The target is a DUF1090 domain-containing protein from Shewanella: MKNKMSRLFLGLTMSCSVLTLGLSSAQAADCSKLAGCAEKSCKVEALIANAKAKGHDQMVAQLQSSLKHVKANCTDEGIKNDLQIEIAGVQLQLESYEAELKAAKAANELDRTYKYTQKVLAENYKLTQLKQELAKMK

The starting binder is a 68-residue minibinder: REELLEELEREVERQGGPKAVPFARGIAALIRRGASPRVIRFLREQFFGATGEKSDEIDAIFDRLIAA

Predicted starting complex, target first:
């Protein structure tokens, strides 16, 4: 009993220390250092780890199926094409919202001015995020 | 697929205001560039965000585009 507990204690201590540092929040929390399909897989793996920690077995199964699909079907070329189209879609939306904002300001319509100011800010935020993701893939 | 995009533009013209038509043409052009189903869903959300309206007919056309 004492020898068995001593071995388990030492093994657990070393394993916990190494695994905690190795598995640490840095790897799970920082998929942003990866790009394209590798980043997509990393994010799904992080969600799986979180669902497992919470005992959400049905969600784990759904996420594992999603990961299998990503690994079988994802290509970096497809991710890059999707990002380019998403960026163009956000730019199209910005043109629309900026025109509405200009019209609201000219008409001195304070509620519409506020509304479209918020929409422009949100689209600019999306645009910045999408461009950063695309830049990682050059 | 092209028939669905033309149907989308026509349905927006029928139901939407004059400002929605140029936006729908822009979205259709982007889908013609090879948008994946995920990106078509993204563009659908941007369309409804821009127009402020949801139409069952327009949404059904997007669903058919996503399935194609």
């Amino acid at each position: 009993m004492k020898n068995k507990m001593s071995r388990l204690f030492l093994g657990l201590t070393m394993s916990c220390s190494v695994l905690t540092l190795g598995l640490s929040s840095a790897q799970a929390a920082d998929c942003s250092k990866l790009a394209g399909c590798a980043e997509k897989s990393c994010k799904v793996e992080a969600l799986i780890a979180n669902a497992k920690a919470k005992g959400h077995d049905q969600m784990v199964a759904q996420l594992q199926s999603s990961l299998k699909h990503v690994k079988a079907n994802c290509t970096d070329e497809g991710i890059k094409n999707d990002l380019q189209i998403e960026i163009a879609g956000v730019q199209l939306q910005l043109e629309s919202y900026e025109a509405e904002l200009k019209a609201a300001k000219a008409a001195n319509e304070l509620d519409r001015t506020y509304k479209y100011t918020q929409k422009v800010l949100a689209e600019n935020y999306k645009l910045t995020q999408l461009k950063q993701e695309l830049a990682k893939m050059k | 697929r092209e028939e669905l995009l033309e149907e989308l533009e026509r349905e927006v013209e029928r139901q939407g205001g004059p400002k929605a038509v140029p936006f729908a043409r822009g979205i259709a052009a982007l889908i013609r560039r090879g948008a994946s189903p995920r990106v078509i869903r993204f563009l659908r959300e941007q369309f409804f965000g821009a127009t402020g309206e949801k139409s069952d007919e327009i949404d059904a056309i997007f669903d058919r585009l996503i399935a194609a």

The site is helical, formed mainly by the target's stretch from Asn81 to Tyr97, with Lys126 and Leu130 nearby. Residues numbered above 68 always belong to the target, and all mutations are in the binder. Structures and binding effects here are computed rather than measured, and may be mistaken.

At the start, which is the first running best, binder helix 2 lays Phe23, Ile27, Leu30 and Arg33 along the target's Gln93, Leu92, Ala88 and Ile85. The following loop hydrogen-bonds to Asn81 and Asp82. From helix 3, Arg38 pairs with Asp82 and Glu86, while Val39 and Phe42 cover the surface from Asp82 to Val90.

Design 1, p.Phe23Arg with p.Val39Tyr, is predicted to be far worse than the running best. Phe23 in helix 2 had rested on the target's Leu92 and Gln93, and Val39 in helix 3 on Asp82, Ile85 and Glu86. The variant has no reliable placement, perhaps because charge replaces a nonpolar contact while a large ring crowds a small space.

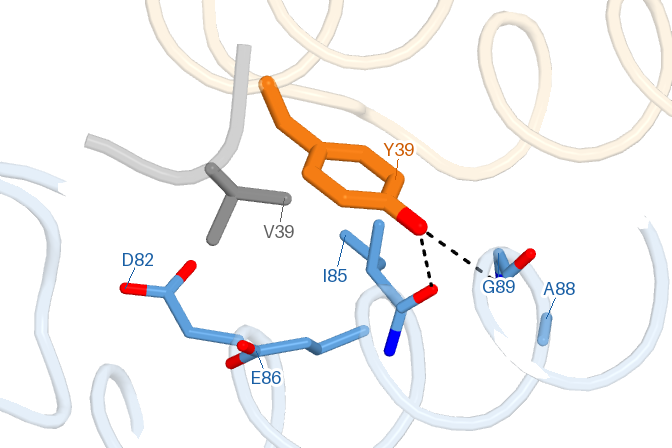
p.Val39Tyr near target Asp82, Ile85 and Glu86, with the old side chain gray, the new one orange and target residues blue. These views use one predicted model apiece and draw its polar contacts as dashes; the text goes by what most predictions agree on, which may be fewer bonds.

If p.Pro18Arg and p.Ser36Asp are built into design 2, the target is expected to find it a far looser partner. Pro18 in helix 2 made no lasting contact, but Ser36 in the loop hydrogen-bonded to target Asp82. No convincing complex emerges, and repulsion between the aspartates is a plausible cause.

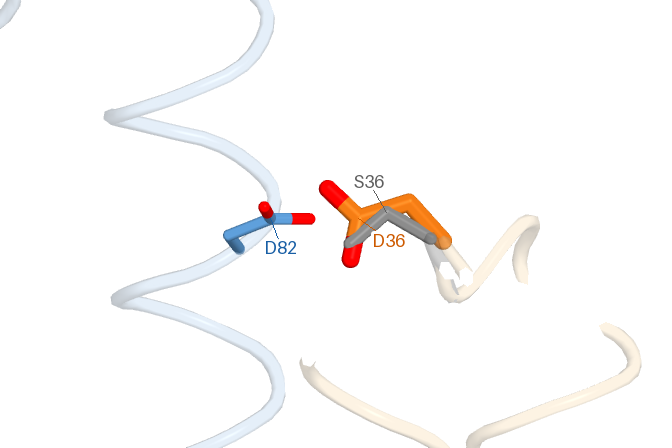
p.Ser36Asp beside target Asp82, overlaid on the earlier pose.

For design 3, the p.Ala35Val and p.Phe42Leu variant, modelled binding is far worse. Ala35 in the loop lay against target Ile85, and Phe42 in helix 3 against Glu86 and Val90. Both stay hydrophobic, yet the docking becomes uncertain, which suggests that shape matters in at least one of these places.

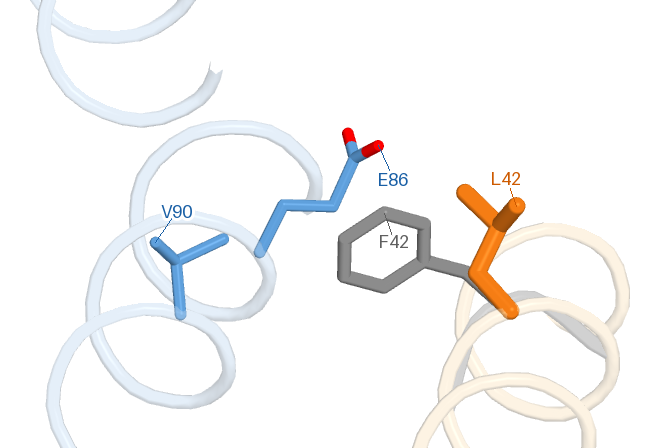
p.Phe42Leu with target Glu86 and Val90, overlaid on the earlier pose.

Design 4 sets p.Phe23Val and p.Arg33Gln against the running best and is predicted worse. Val23 only grazes target Ser96, where the ring had covered Leu92 and Gln93. Gln33, at the end of helix 2, hardly reaches Ile85, and Gly34 loses its backbone hydrogen bond to Asn81. Both shorter side chains seem to leave target surface uncovered.

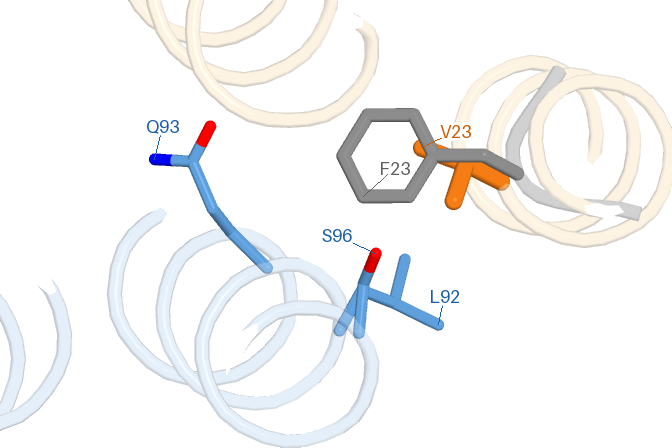
p.Phe23Val near target Leu92, Gln93 and Ser96.

With p.Pro22Lys and p.Gly26Arg, design 5 gives the target a tighter predicted partner. Both sit in helix 2, where position 22 has no persistent contact before or after. Gly26 merely brushed target Leu92, whereas Arg26 lies against it and forms a salt bridge with Glu95. Gln46 also gains packing and a hydrogen bond with Gln93. Arginine suits this spot, with a nonpolar stem for the leucine and a charged tip for the glutamate, although replacing proline and glycine may also steady the helix. Both mutations enter the running best.

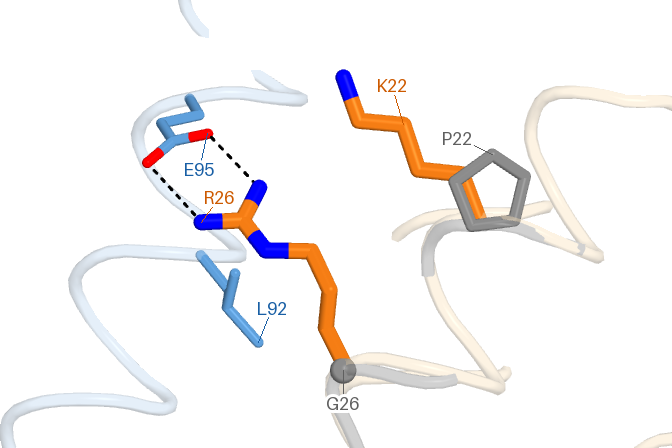
p.Gly26Arg and p.Pro22Lys with target Leu92 and Glu95, the old binder overlaid on the new pose.

For design 6, carrying p.Val39Thr and p.Gln46Ala in helix 3, the interface is computed to bind better. Thr39 keeps valine's packing on target Asp82, Ile85 and Glu86, and its hydroxyl adds hydrogen bonds to both acids. Ala46 gives up glutamine's hydrogen bonds to Gln93 but still sits against it. Leu43 now meets Ile85 and Ala50 makes a backbone hydrogen bond to Ser96, so the smaller residue may let the helix settle closer. The gain belongs to the pair, and this becomes the running best.

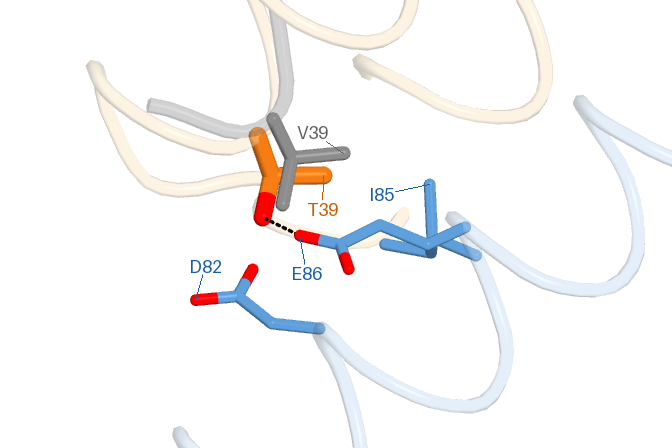
p.Val39Thr among target Asp82, Ile85 and Glu86.

Design 7, p.Arg26Met plus p.Ala50Arg, is predicted to fall far below the running best, with no dependable pose. Methionine could still cover target Leu92 but cannot form the salt bridge to Glu95. Ala50 in helix 3 sat close against Gln93 and Ser96, where arginine may lack room.

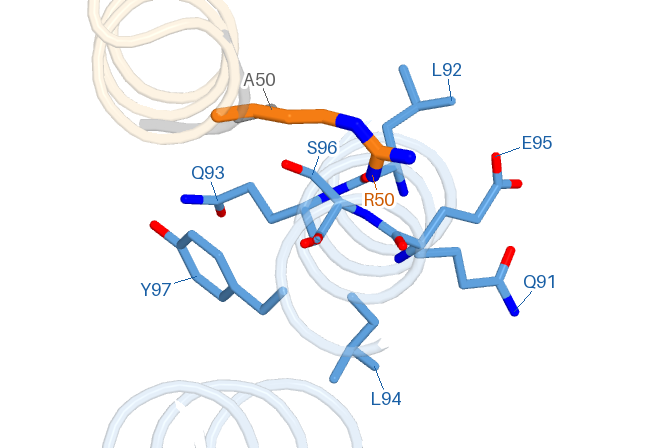
p.Ala50Arg near target Gln93, Ser96 and Tyr97, overlaid on the earlier pose.

Given p.Arg26Leu and p.Gly34Glu, design 8 is expected to hold the target far more loosely, and its position is unresolved. The charge that paired with target Glu95 is again removed. Gly34 only skimmed Asn81, Asp82 and Ile85, but glutamate there brings an acid near Asp82 and may restrict the loop's turn.

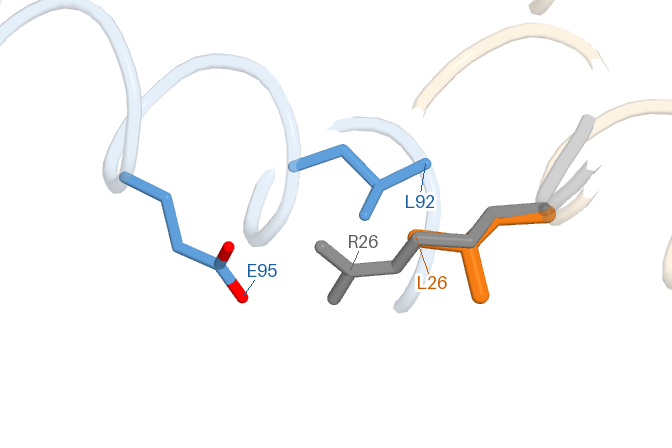
p.Arg26Leu with target Leu92 and Glu95, overlaid on the earlier pose.

For design 9, with p.Phe23Asn and p.Thr39Asn, predicted binding is far worse. Position 23 moves from target Ser96 to Leu92, and Asn39 retains Ile85 but loses threonine's hydrogen bonds to the acids. The binder shifts, Arg26 leaving Leu92 and Glu95 for Ala88 and Gln91, and Leu30 leaving Ala88 for Gln84. Polarity alone seems insufficient at position 39.

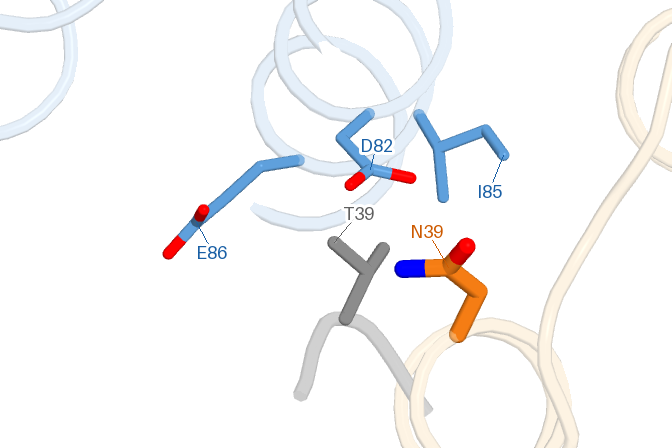
p.Thr39Asn near target Asp82, Ile85 and Glu86.

Design 10 compares p.Thr39Ser and p.Gly49Asp with the running best and is predicted to be about equivalent. Ser39 preserves the hydrogen bonds to target Asp82 and Glu86 but packs only against Ile85. Asp49 in helix 3 stays peripheral, as glycine was, brushing Gln93, Tyr97 and now Lys119. Phe23 gains Gln93, while Arg33 loses Asn81 and Ile85, and Ser36 its backbone bond to Asp82. The hydroxyl may be the main requirement at 39, but neither mutation is kept.

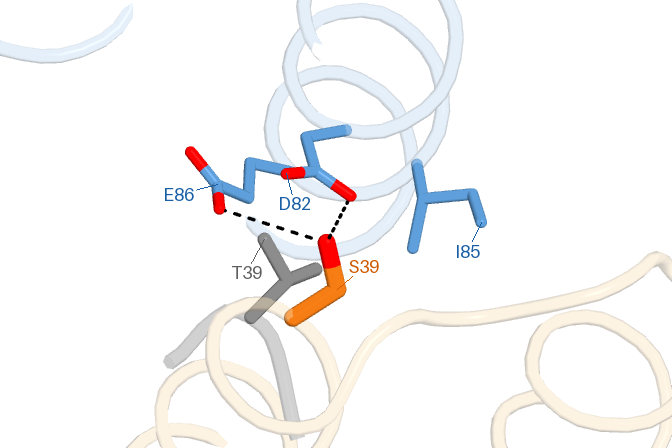
p.Thr39Ser among target Asp82, Ile85 and Glu86.

If p.Leu30Ser and p.Arg38Tyr are introduced, as in design 11, the target is predicted to find a far looser partner. Leu30 in helix 2 covered target Ala88, and Arg38 in helix 3 formed a salt bridge with Glu86. Serine offers little nonpolar surface and tyrosine no positive charge, so either could explain the lack of a credible pose.

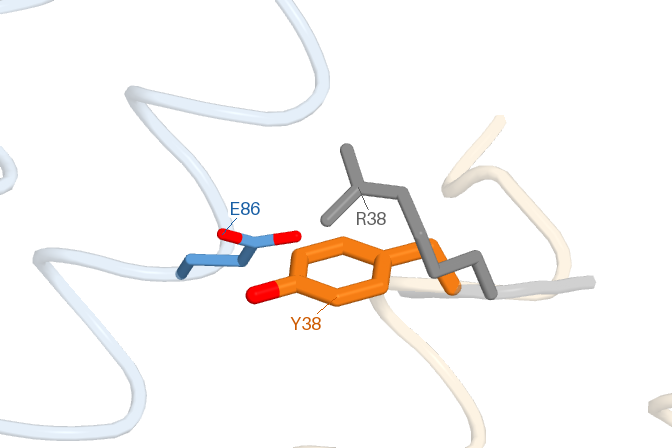
p.Arg38Tyr beside target Glu86, overlaid on the earlier pose.

For design 12, the p.Leu30Tyr and p.Thr39Asn variant, the modelled interface binds far worse. Tyr30 extends leucine's contact with target Ala88 to Ile85, while Asn39 keeps a hydrogen bond to Asp82 but loses Glu86. The binder moves, gaining some packing elsewhere but releasing Arg33 from Asn81 and Ile85 and breaking Ser36's backbone bond to Asp82. Both designs with Asn39 are displaced, hinting that its amide fits poorly.

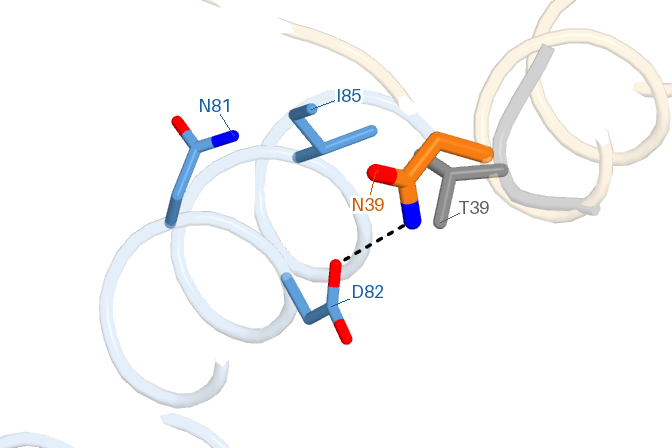
p.Thr39Asn near target Asn81, Asp82 and Ile85, the old binder overlaid on the new pose.

Design 13, p.Phe23Leu with p.Ala50Ser, ranks far below the running best in prediction. Phe23 lay against target Ser96, and Ala50 against Gln93 with a backbone bond to Ser96. The variant cannot be placed with confidence, and these contacts do not explain so large a loss from such mild changes.

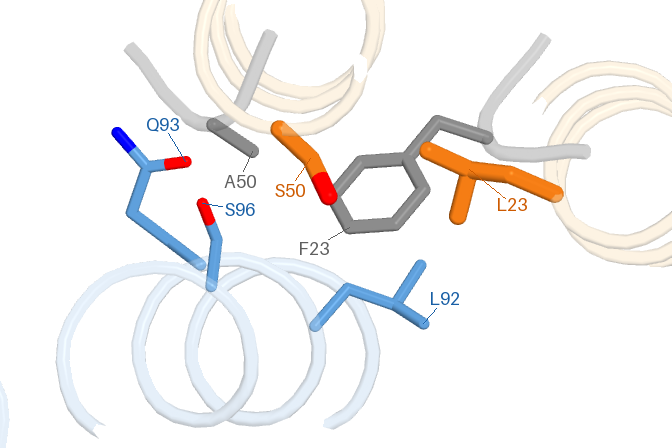
p.Ala50Ser and p.Phe23Leu near target Leu92, Gln93 and Ser96.

With p.Thr39Ser and p.Phe42Tyr, design 14 is expected to be a looser partner for the target. Ser39 keeps its hydrogen bonds to the acids but loses its packing, and Arg33 leaves target Ile85. Tyr42 retains Glu86 while losing phenylalanine's contacts with Val90 and Lys126. Since Ser39 is tolerated in design 10, suspicion falls on the tyrosine hydroxyl, though the comparison does not isolate it.

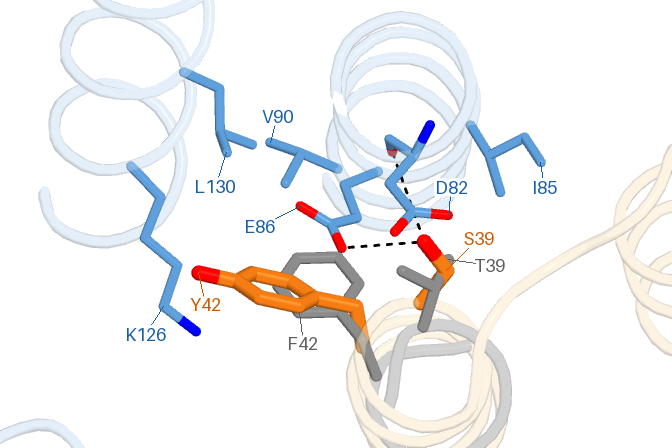
p.Thr39Ser and p.Phe42Tyr with target Asp82, Ile85, Glu86, Val90 and Lys126.

For design 15, combining p.Leu30Arg and p.Arg38Ala, computed binding is far worse and no trustworthy pose remains. A charged residue replaces the leucine over target Ala88, and alanine cannot pair with Glu86. The binder's net charge is unchanged, which suggests that the placement of charge matters.

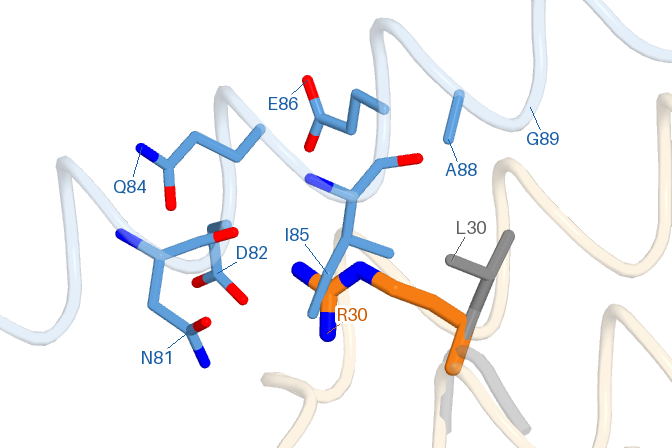
p.Leu30Arg near target Gln84, Ile85 and Ala88, overlaid on the earlier pose.

Design 16 tests p.Ala29Glu and p.Phe42Glu against the running best: predicted far worse, with the docking uncertain. Ala29 in helix 2 had no regular target contact. Glu42 removes the ring that spanned target Glu86, Val90 and Lys126, and any attraction to the lysine is probably outweighed by lost packing and repulsion from Glu86.

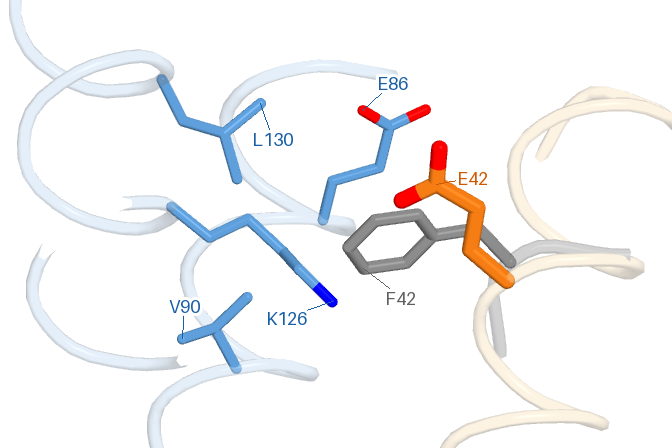
p.Phe42Glu among target Glu86, Val90, Lys126 and Leu130, overlaid on the earlier pose.

If design 17 takes p.Arg33Met and p.Arg38Lys, the target is expected to bind it far more loosely. Arg33 lay on target Ile85 with a backbone bond to Asn81, and Arg38 paired with Glu86. Methionine and lysine could in principle do the same, so the absence of a clear pose is not readily explained. Arginine's reach or the overall positive charge may matter.

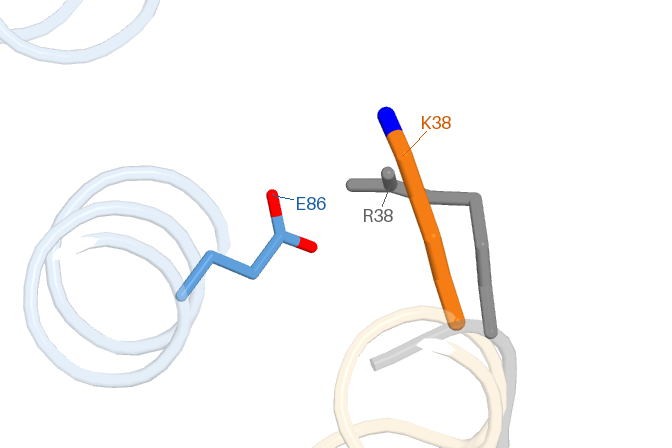
p.Arg38Lys beside target Glu86, overlaid on the earlier pose.

For design 18, with p.Thr39Ser and p.Phe42Glu, the interface is predicted to bind far worse, without a reliable placement. Serine retains the hydroxyl that served target Asp82 and Glu86, but the ring against Glu86, Val90 and Lys126 is gone. Read alongside designs 10 and 16, this points to Glu42 as the likelier cause.

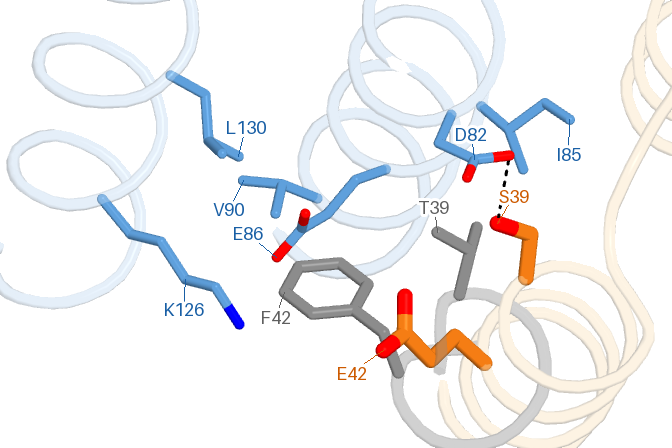
p.Thr39Ser and p.Phe42Glu with target Asp82, Glu86, Val90 and Lys126.

Design 19, p.Gly34Asp with p.Ala46Tyr, is modelled as far worse than the running best. Asp34 touches target Asn81, Asp82 and Ile85 as lightly as glycine did. Tyr46 extends alanine's contact with Gln93 to Val90 and Glu123, hydrogen-bonding to the latter, but Phe42 loses Lys126 and Ala50 its bond to Ser96. The ring may prop helix 3 away, and the new acid may repel Asp82.

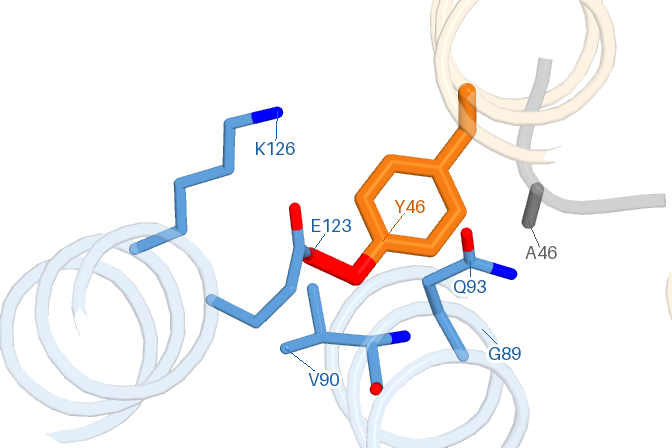
p.Ala46Tyr near target Val90, Gln93, Glu123 and Lys126.

The best overall is design 6, which carries p.Pro22Lys, p.Gly26Arg, p.Val39Thr and p.Gln46Ala. It has a confidently modelled interface and is predicted to bind far better than the start: REELLEELEREVERQGGPKAVKFARRIAALIRRGASPRTIRFLREAFFGATGEKSDEIDAIFDRLIAA

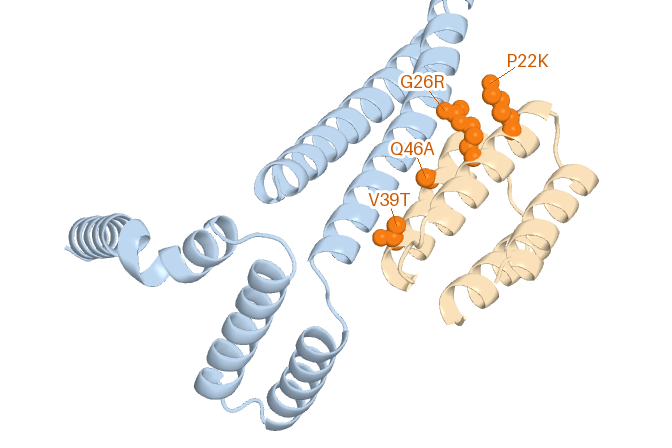
The final complex, with the target pale blue, the binder pale orange and side chains that differ from the start as orange spheres.

The predictions favor a binder that covers the target's nonpolar strip and meets the acids along its edges, although paired mutations leave each preference an inference. In helix 2, they favor Phe23 against Ser96, Arg26 across Leu92 to Glu95, hydrophobic Ile27 and Leu30 on Leu92 and Ala88, and Arg33 along Ile85. Around target Asp82 and Glu86, they favor hydrogen-bond donors and positive charge: Ser36, Arg38 and a small hydroxyl residue at 39, either threonine or possibly serine. Further along helix 3, they favor Phe42 against Val90 and Lys126, Leu43 on Ile85, and small alanines at 46 and 50 beside Gln93.

They disfavor acids at binder positions 34, 36 and 42, asparagine or tyrosine at 39, and large side chains at 46 or 50. Every design that replaces Phe23, Arg26, Leu30, Arg38 or Phe42 is predicted to bind worse, even with a chemically similar residue, so these are the side chains to preserve.